# Designing a helical minibinder against TraJ

The target was the conjugal transfer protein TraJ from Alphaproteobacteria, possibly represented here by a single domain. Its binding site was almost entirely helical and mixed hydrophobic side chains with charged and polar ones. The binder was a 71-residue miniprotein with two helices.

Target sequence: MTAPKRMLLKAYVKPELHKRITDHAKRTKLSASRVVERVLETGKLPDQSLDQAILHLLEINADQARLGNLLLKGINEASDGHLVRQMQTLLKDVRSTQGQIKAKVARLRP

Starting binder: MKKSKEELEKEKEEYMEFVLEKAMQLKYNADKTDKLVDKLEASDDVKEMKKIIKEILEIFKKMEKIFKQLE

Co-folded model of the target and the binder:
Amino acid sequence: MTAPKRMLLKAYVKPELHKRITDHAKRTKLSASRVVERVLETGKLPDQSLDQAILHLLEINADQARLGNLLLKGINEASDGHLVRQMQTLLKDVRSTQGQIKAKVARLRP
Amino acid sequence: MKKSKEELEKEKEEYMEFVLEKAMQLKYNADKTDKLVDKLEASDDVKEMKKIIKEILEIFKKMEKIFKQLE
Repeated sequence: MTAPKRMLLKAYVKPELHKRITDHAKRTKLSASRVVERVLETGKLPDQSLDQAILHLLEINADQARLGNLLLKGINEASDGHLVRQMQTLLKDVRSTQGQIKAKVARLRP
Repeated sequence: MKKSKEELEKEKEEYMEFVLEKAMQLKYNADKTDKLVDKLEASDDVKEMKKIIKEILEIFKKMEKIFKQLE
């Protein structure tokens, strides 16, 4: 058995990173593939799990602000009692979710 | 407790990966909600609005189950 063959790894990268990699390959007379391989061999794979989790949770709260505002407007303006009650229920859920997210983010931060 | 420093660091990393997975599941469901909010904002039909709100309520029930796994 000879040395293992290199395997294909496909990725899309931002144009800026693509240019940085190809420019570096030219300067060092390496293929772009060799540049990427060496970076991965000598670098650490990113551990962004905590930061990404916090970002996702905070994004949910930001996105839900629009829903919360729409529900408050609807509660004050809608004439259908059943619709108002559904909006009130959902608004409580939105606020509960926001509170849970804030609590989890606080526990995740160092 | 007889855990080594290495075992404690591995457990912390595994927990953080689990938390990331659940945060991504929550974000996916929140993004679905956001699309339904676009429809709700554009709607002027009470029957349609009730249906959309019911769909959003079901998504929030899924999100609450995911939050319970993060305890």

All structures and changes in binding described here came from computation, not measurement.

In the starting model, the binder's first helix ran along the target from Ser49 to Leu70 and also reached Leu108. The second helix lay mainly against the stretch from Asp80 to Lys104. Each design introduced one mutation into the current lead, the best binder found up to that point, beginning with the starting sequence.

## Leucine 26 to valine

With leucine 26 changed to valine, predicted binding was weaker than for the current lead. Leu26, in the first helix, had only grazed the target's Leu57 and Ile60, yet the variant could not be placed confidently on the target. Such faint contacts hardly explained the loss, although valine's lower helix propensity may have contributed.

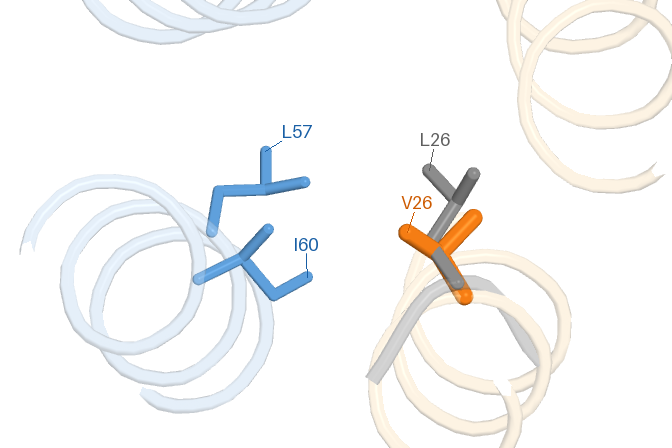
Leucine 26 to valine beside the target's Leu57 and Ile60, with the old side chain gray, the new one orange and target residues blue. The close-ups each come from a single predicted structure, whose polar contacts are dashed; a bond that most other predictions lack is treated as absent in the text.

## Valine 37 to proline

The valine 37 to proline variant had a lower estimated affinity than the current lead. Val37 had rested against the target's Arg66 and Leu67, and no reliable bound arrangement emerged without it. Proline lacks the backbone amide hydrogen needed within a helix, so it probably distorted this part of the first helix.

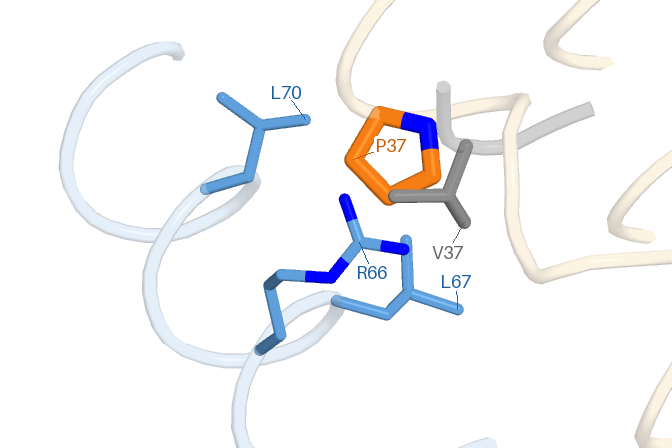
Valine 37 to proline, with the variant laid onto the earlier pose near the target's Arg66, Leu67 and Leu70.

## Isoleucine 53 to leucine

Changing isoleucine 53 to leucine was predicted to be unfavorable for binding. Ile53, in the second helix, had packed against the target's Gln86 and Met87, whereas the variant's placement was uncertain. The two residues are isomers that branch at different carbons, which suggested that shape mattered here.

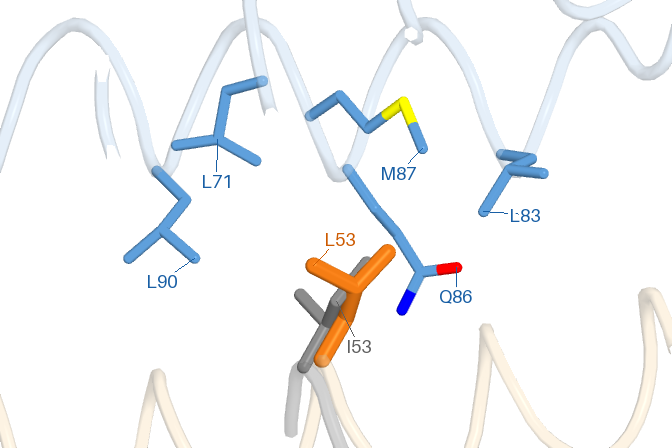
Isoleucine 53 to leucine among the target's Leu71, Leu83, Gln86, Met87 and Leu90.

## Isoleucine 53 to methionine

Mutating isoleucine 53 to methionine left a weaker predicted binder. Again, no dependable model of the complex was obtained. Methionine is hydrophobic but unbranched and flexible, and it may have been a poor substitute for isoleucine's compact surface against the target's Gln86 and Met87.

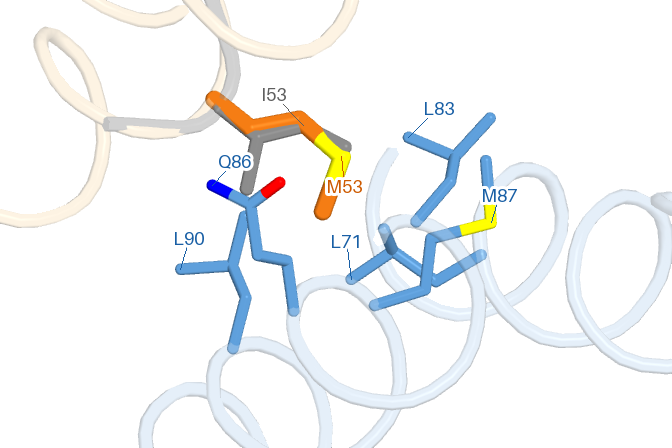
Isoleucine 53 to methionine, shown with the target's Leu71, Leu83, Gln86, Met87 and Leu90.

## Valine 37 to isoleucine

With valine 37 changed to isoleucine, modelled binding was weaker than for the current lead. The mutation added only a methylene group beside the target's Arg66 and Leu67, but the binding mode became uncertain. Together with the proline result, this suggested a position needing both a regular helix and a closely fitted side chain.

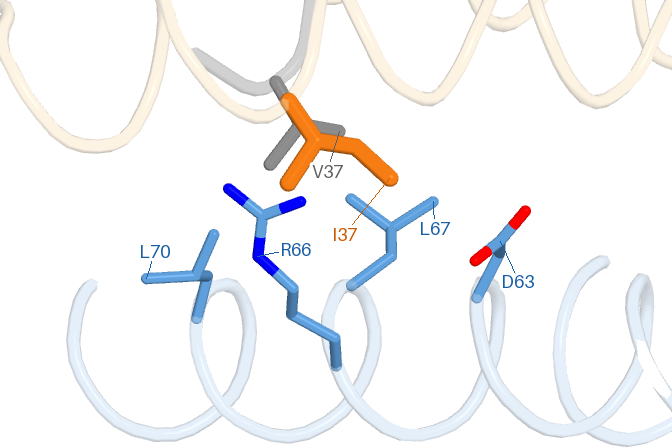
Valine 37 to isoleucine near the target's Asp63, Arg66, Leu67 and Leu70.

## Phenylalanine 60 to leucine

The affinity of the phenylalanine 60 to leucine variant was estimated to be below that of the current lead. From the second helix, Phe60 had touched the target's Gln64, Leu67, Leu90, Asp93 and Val94, spanning neighboring helices. The variant had no convincing pose, perhaps because leucine could not cover the same area as an aromatic ring.

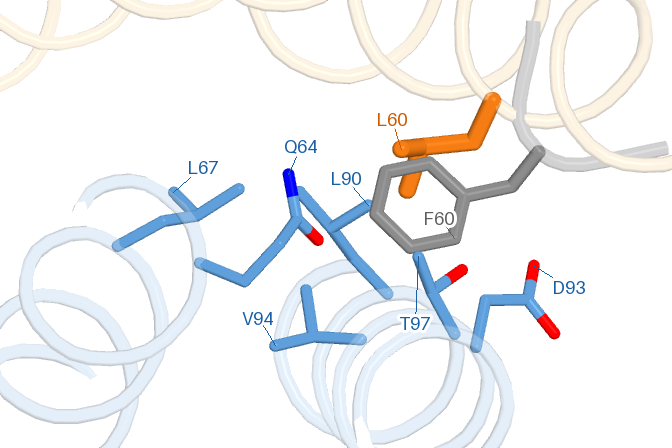
Phenylalanine 60 to leucine among the target's Gln64, Leu67, Leu90, Asp93, Val94 and Thr97.

## Leucine 40 to histidine

The computed effect of changing leucine 40 to histidine was unfavorable. Leu40, late in the first helix, had made a hydrophobic contact with the target's Leu70, and the variant could not be positioned reliably. Histidine's polar ring was probably ill suited to a neighbor whose side chain offered no hydrogen bonds.

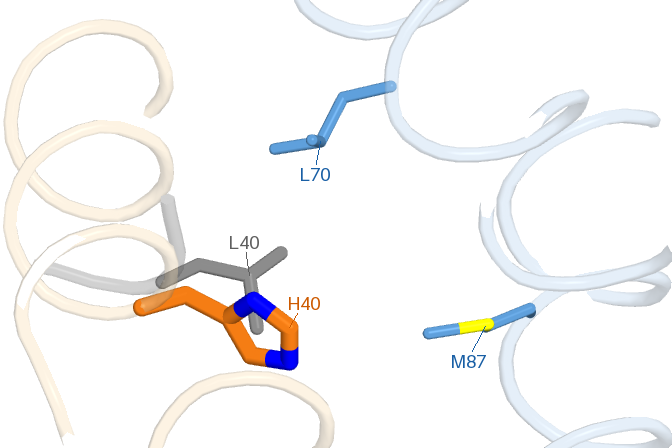
Leucine 40 to histidine, with the variant laid onto the earlier pose beside the target's Leu70 and Met87.

## Glutamate 17 to leucine

Mutating glutamate 17 to leucine left an about equally good binder in the prediction. Both side chains only brushed the target's Ser49 from the first helix, although the binder's neighboring Met16 lost its contact with the target's Leu50. A hydrophobic group apparently had little to bury at this edge. The starting sequence remained the lead.

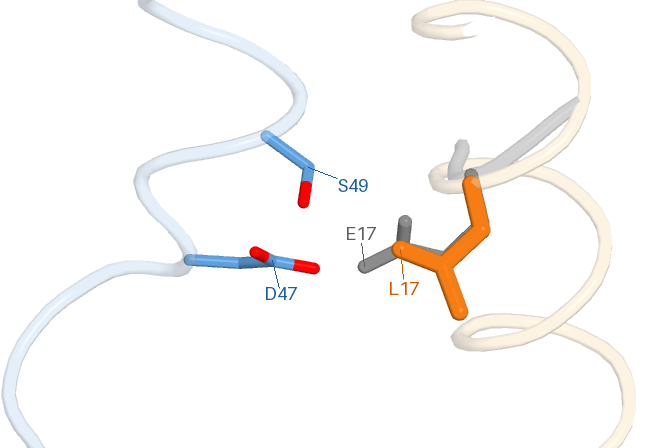
Glutamate 17 to leucine near the target's Asp47 and Ser49.

## Aspartate 34 to asparagine

With aspartate 34 changed to asparagine, predicted binding was stronger than for the current lead. Asp34, in the first helix, had formed a salt bridge with the target's Arg66. Asn34 instead packed against the target's Asp63 and hydrogen-bonded to it, while the binder's Val37 lost contact with Arg66.

The neutral amide can donate a hydrogen bond to a carboxylate that aspartate would repel. Giving up the salt bridge may have cost little, since the binder's Asp38 and Glu41 also paired with Arg66. This design became the current lead.

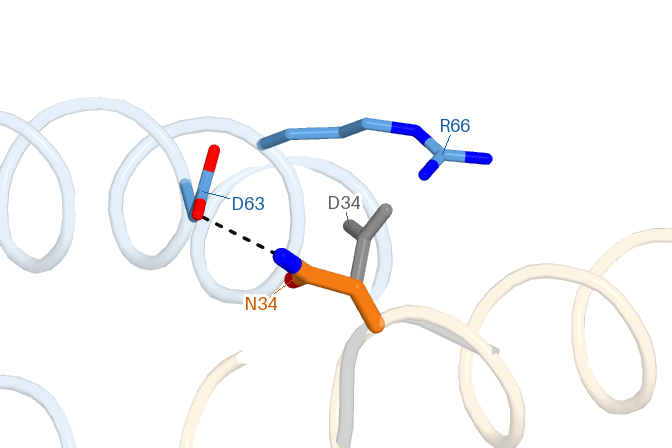
Aspartate 34 to asparagine beside the target's Asp63 and Arg66.

## Isoleucine 53 to leucine, alongside Asn34

Made in the new lead, the isoleucine 53 to leucine variant had a far lower estimated affinity than that lead. Where isoleucine had met the target's Gln86 and Met87, leucine once more gave no trustworthy pose. The gain from Asn34 evidently did not make this position more forgiving.

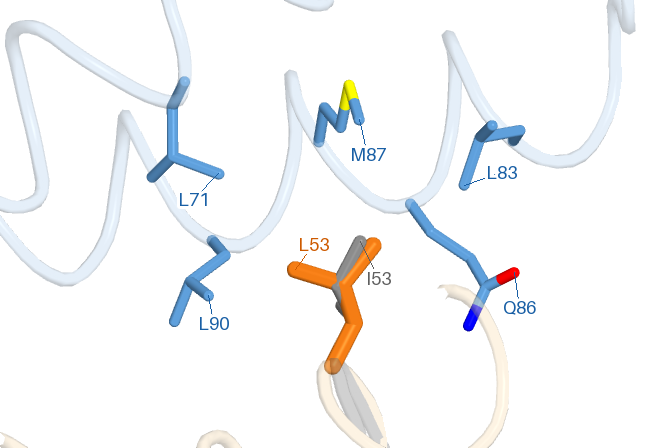
Isoleucine 53 to leucine, surrounded by the target's Leu71, Leu83, Gln86, Met87 and Leu90.

## Phenylalanine 60 to arginine

Changing phenylalanine 60 to arginine was predicted to be highly unfavorable. The binder shifted, and Arg60 lay against the target's Glu59 and Ile60, forming a salt bridge with Glu59. The ring's former contacts were gone, and the binder's Ala23, Lys27 and Leu57 lost touch with the target's Leu57, Ile60 and Thr89, respectively. A new ion pair seemingly could not replace broad aromatic packing.

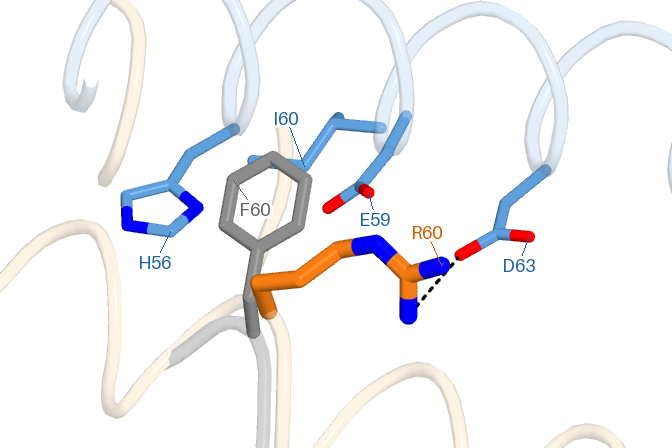
Phenylalanine 60 to arginine, with the old binder laid onto the new pose near the target's His56, Glu59, Ile60 and Asp63.

## Alanine 30 to valine

Mutating alanine 30 to valine gave a weaker binder in the model. Ala30, in the first helix, had sat against the target's Ile60, whereas Val30 met Gln64 and Thr97 in a displaced pose. The binder's Met16, Lys27 and Leu57 came away from the target's Leu50, Ile60 and Thr89, respectively. Valine was probably too bulky for the original fit.

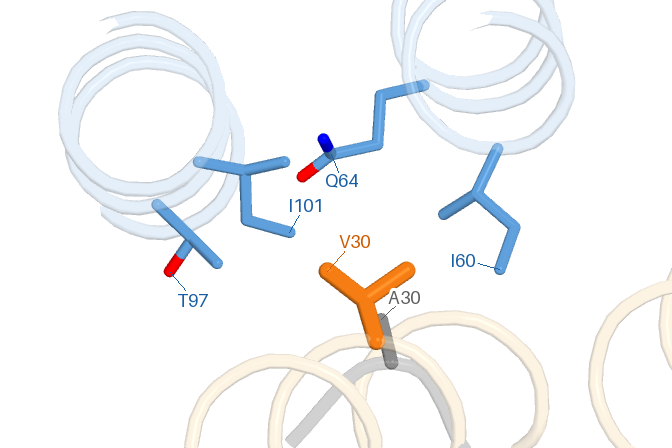
Alanine 30 to valine, with the old binder laid onto the new pose near the target's Ile60, Gln64, Thr97 and Ile101.

## Lysine 27 to threonine

With lysine 27 changed to threonine, computed binding was much weaker than for the current lead. Lys27 had extended from the first helix across the target's His56, Glu59 and Ile60 and formed a salt bridge with Asp63. The variant had no well-defined placement. Threonine lacks both the reach and the positive charge that appeared to suit this acidic patch.

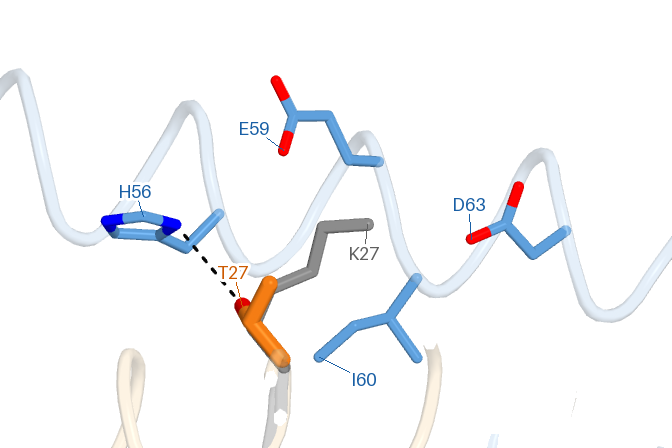
Lysine 27 to threonine beside the target's His56, Glu59, Ile60 and Asp63.

## Alanine 30 to serine

The alanine 30 to serine variant's affinity was estimated to be far higher than that of the current lead. Ser30 kept the contact with the target's Ile60, while the binder's Leu57 lost its contact with the target's Thr89. These contacts did not explain the gain. Serine was presumably small enough to fit where valine had not, but no new hydrogen bond to the target appeared. This design, carrying Ser30 and Asn34, became the lead.

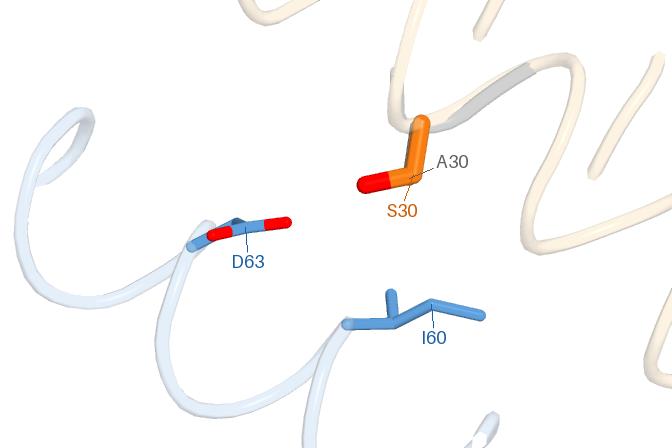
Alanine 30 to serine near the target's Ile60 and Asp63.

## Methionine 16 to histidine

The predicted effect of changing methionine 16 to histidine was favorable. In the current lead, Met16 of the first helix made only a glancing contact with the target's Ser49. His16 hydrogen-bonded to Asp47, in a target loop, and packed against both Asp47 and Leu50. Its ring seemed well matched to a spot with a carboxylate beside a hydrophobic side chain. The mutation was carried forward with Ser30 and Asn34.

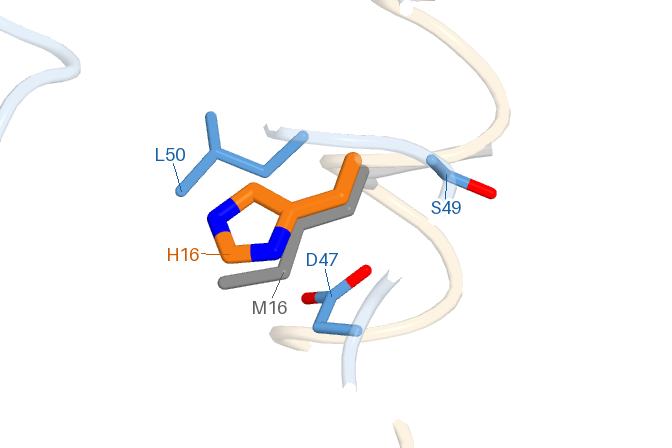
Methionine 16 to histidine beside the target's Asp47, Ser49 and Leu50.

## Leucine 70 to histidine

Mutating the binder's leucine 70 to histidine left a weaker predicted binder. Near the end of the second helix, this residue had made a backbone hydrogen bond to the target's Lys104, which His70 scarcely reached. The binder's Phe60 gained a contact with the target's Thr97, apparently without compensating. Because the lost bond involved the backbone, the side chain may have acted indirectly, by repositioning the helix end.

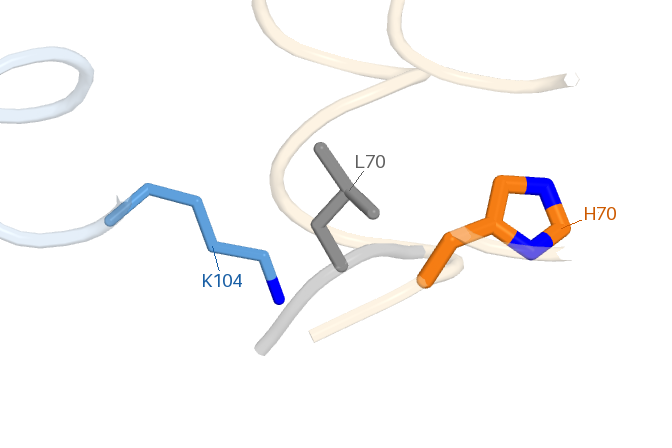
The binder's leucine 70 to histidine mutation near the target's Lys104.

## Isoleucine 53 to threonine

With isoleucine 53 changed to threonine, predicted binding was about the same as for the current lead. Thr53 retained the contacts with the target's Gln86 and Met87, but not the one that Ile53 by then made with Leu90. The binder's Val37 regained the target's Arg66, while its Val46 and Lys50 lost the target's Leu83 and Gln86, respectively.

Threonine, unlike leucine and methionine, shares isoleucine's branch at the beta carbon. That shape may have mattered more than hydrophobicity, although threonine was tested in a later lead. Ile53 was kept.

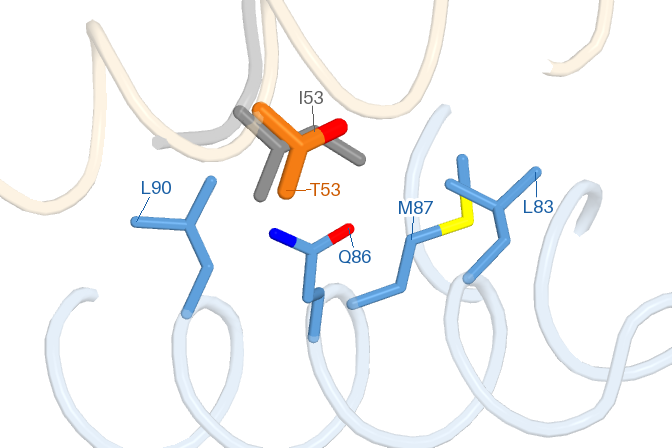
Isoleucine 53 to threonine among the target's Leu83, Gln86, Met87 and Leu90.

## The final design

The best design combined methionine 16 to histidine, alanine 30 to serine and aspartate 34 to asparagine, all in the first helix. It was predicted to bind far better than the starting sequence, and its interface was modelled with confidence.

Final binder: MKKSKEELEKEKEEYHEFVLEKAMQLKYNSDKTNKLVDKLEASDDVKEMKKIIKEILEIFKKMEKIFKQLE

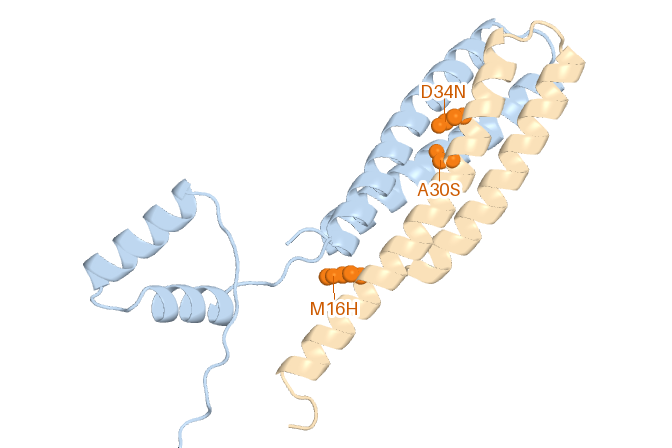
The whole final complex, with the target pale blue, the binder pale orange and the side chains that differ from the start as orange spheres.

## What TraJ wanted from a binder

Along the first helix, the predictions favored polar partners for the target's acidic residues: histidine at binder position 16 for Asp47, and both a long, positive lysine at 27 and a neutral asparagine at 34 for Asp63. Position 30 needed a small residue against the target's Ile60, with serine the best of those tried.

Elsewhere, the predictions favored closely fitted packing. This meant an aromatic ring at binder position 60 against the target's Leu67, Leu90 and Val94, and a beta-branched residue at 53 against Gln86 and Met87. Valine was preferred at binder position 37, and leucine at 26, 40 and 70. Salt bridges from the binder's Asp38 and Glu41 to the target's Arg66, and from its Lys50 to the target's Asp80, were present in the final model but were never tested by mutation.

The predictions argued against proline within the first helix, extra bulk at positions 30 and 37, a short neutral residue at 27, and a smaller or charged residue at 60. Added hydrophobicity at the peripheral position 17 brought no computed benefit, and even conservative hydrophobic swaps were unfavorable at the packed positions tested.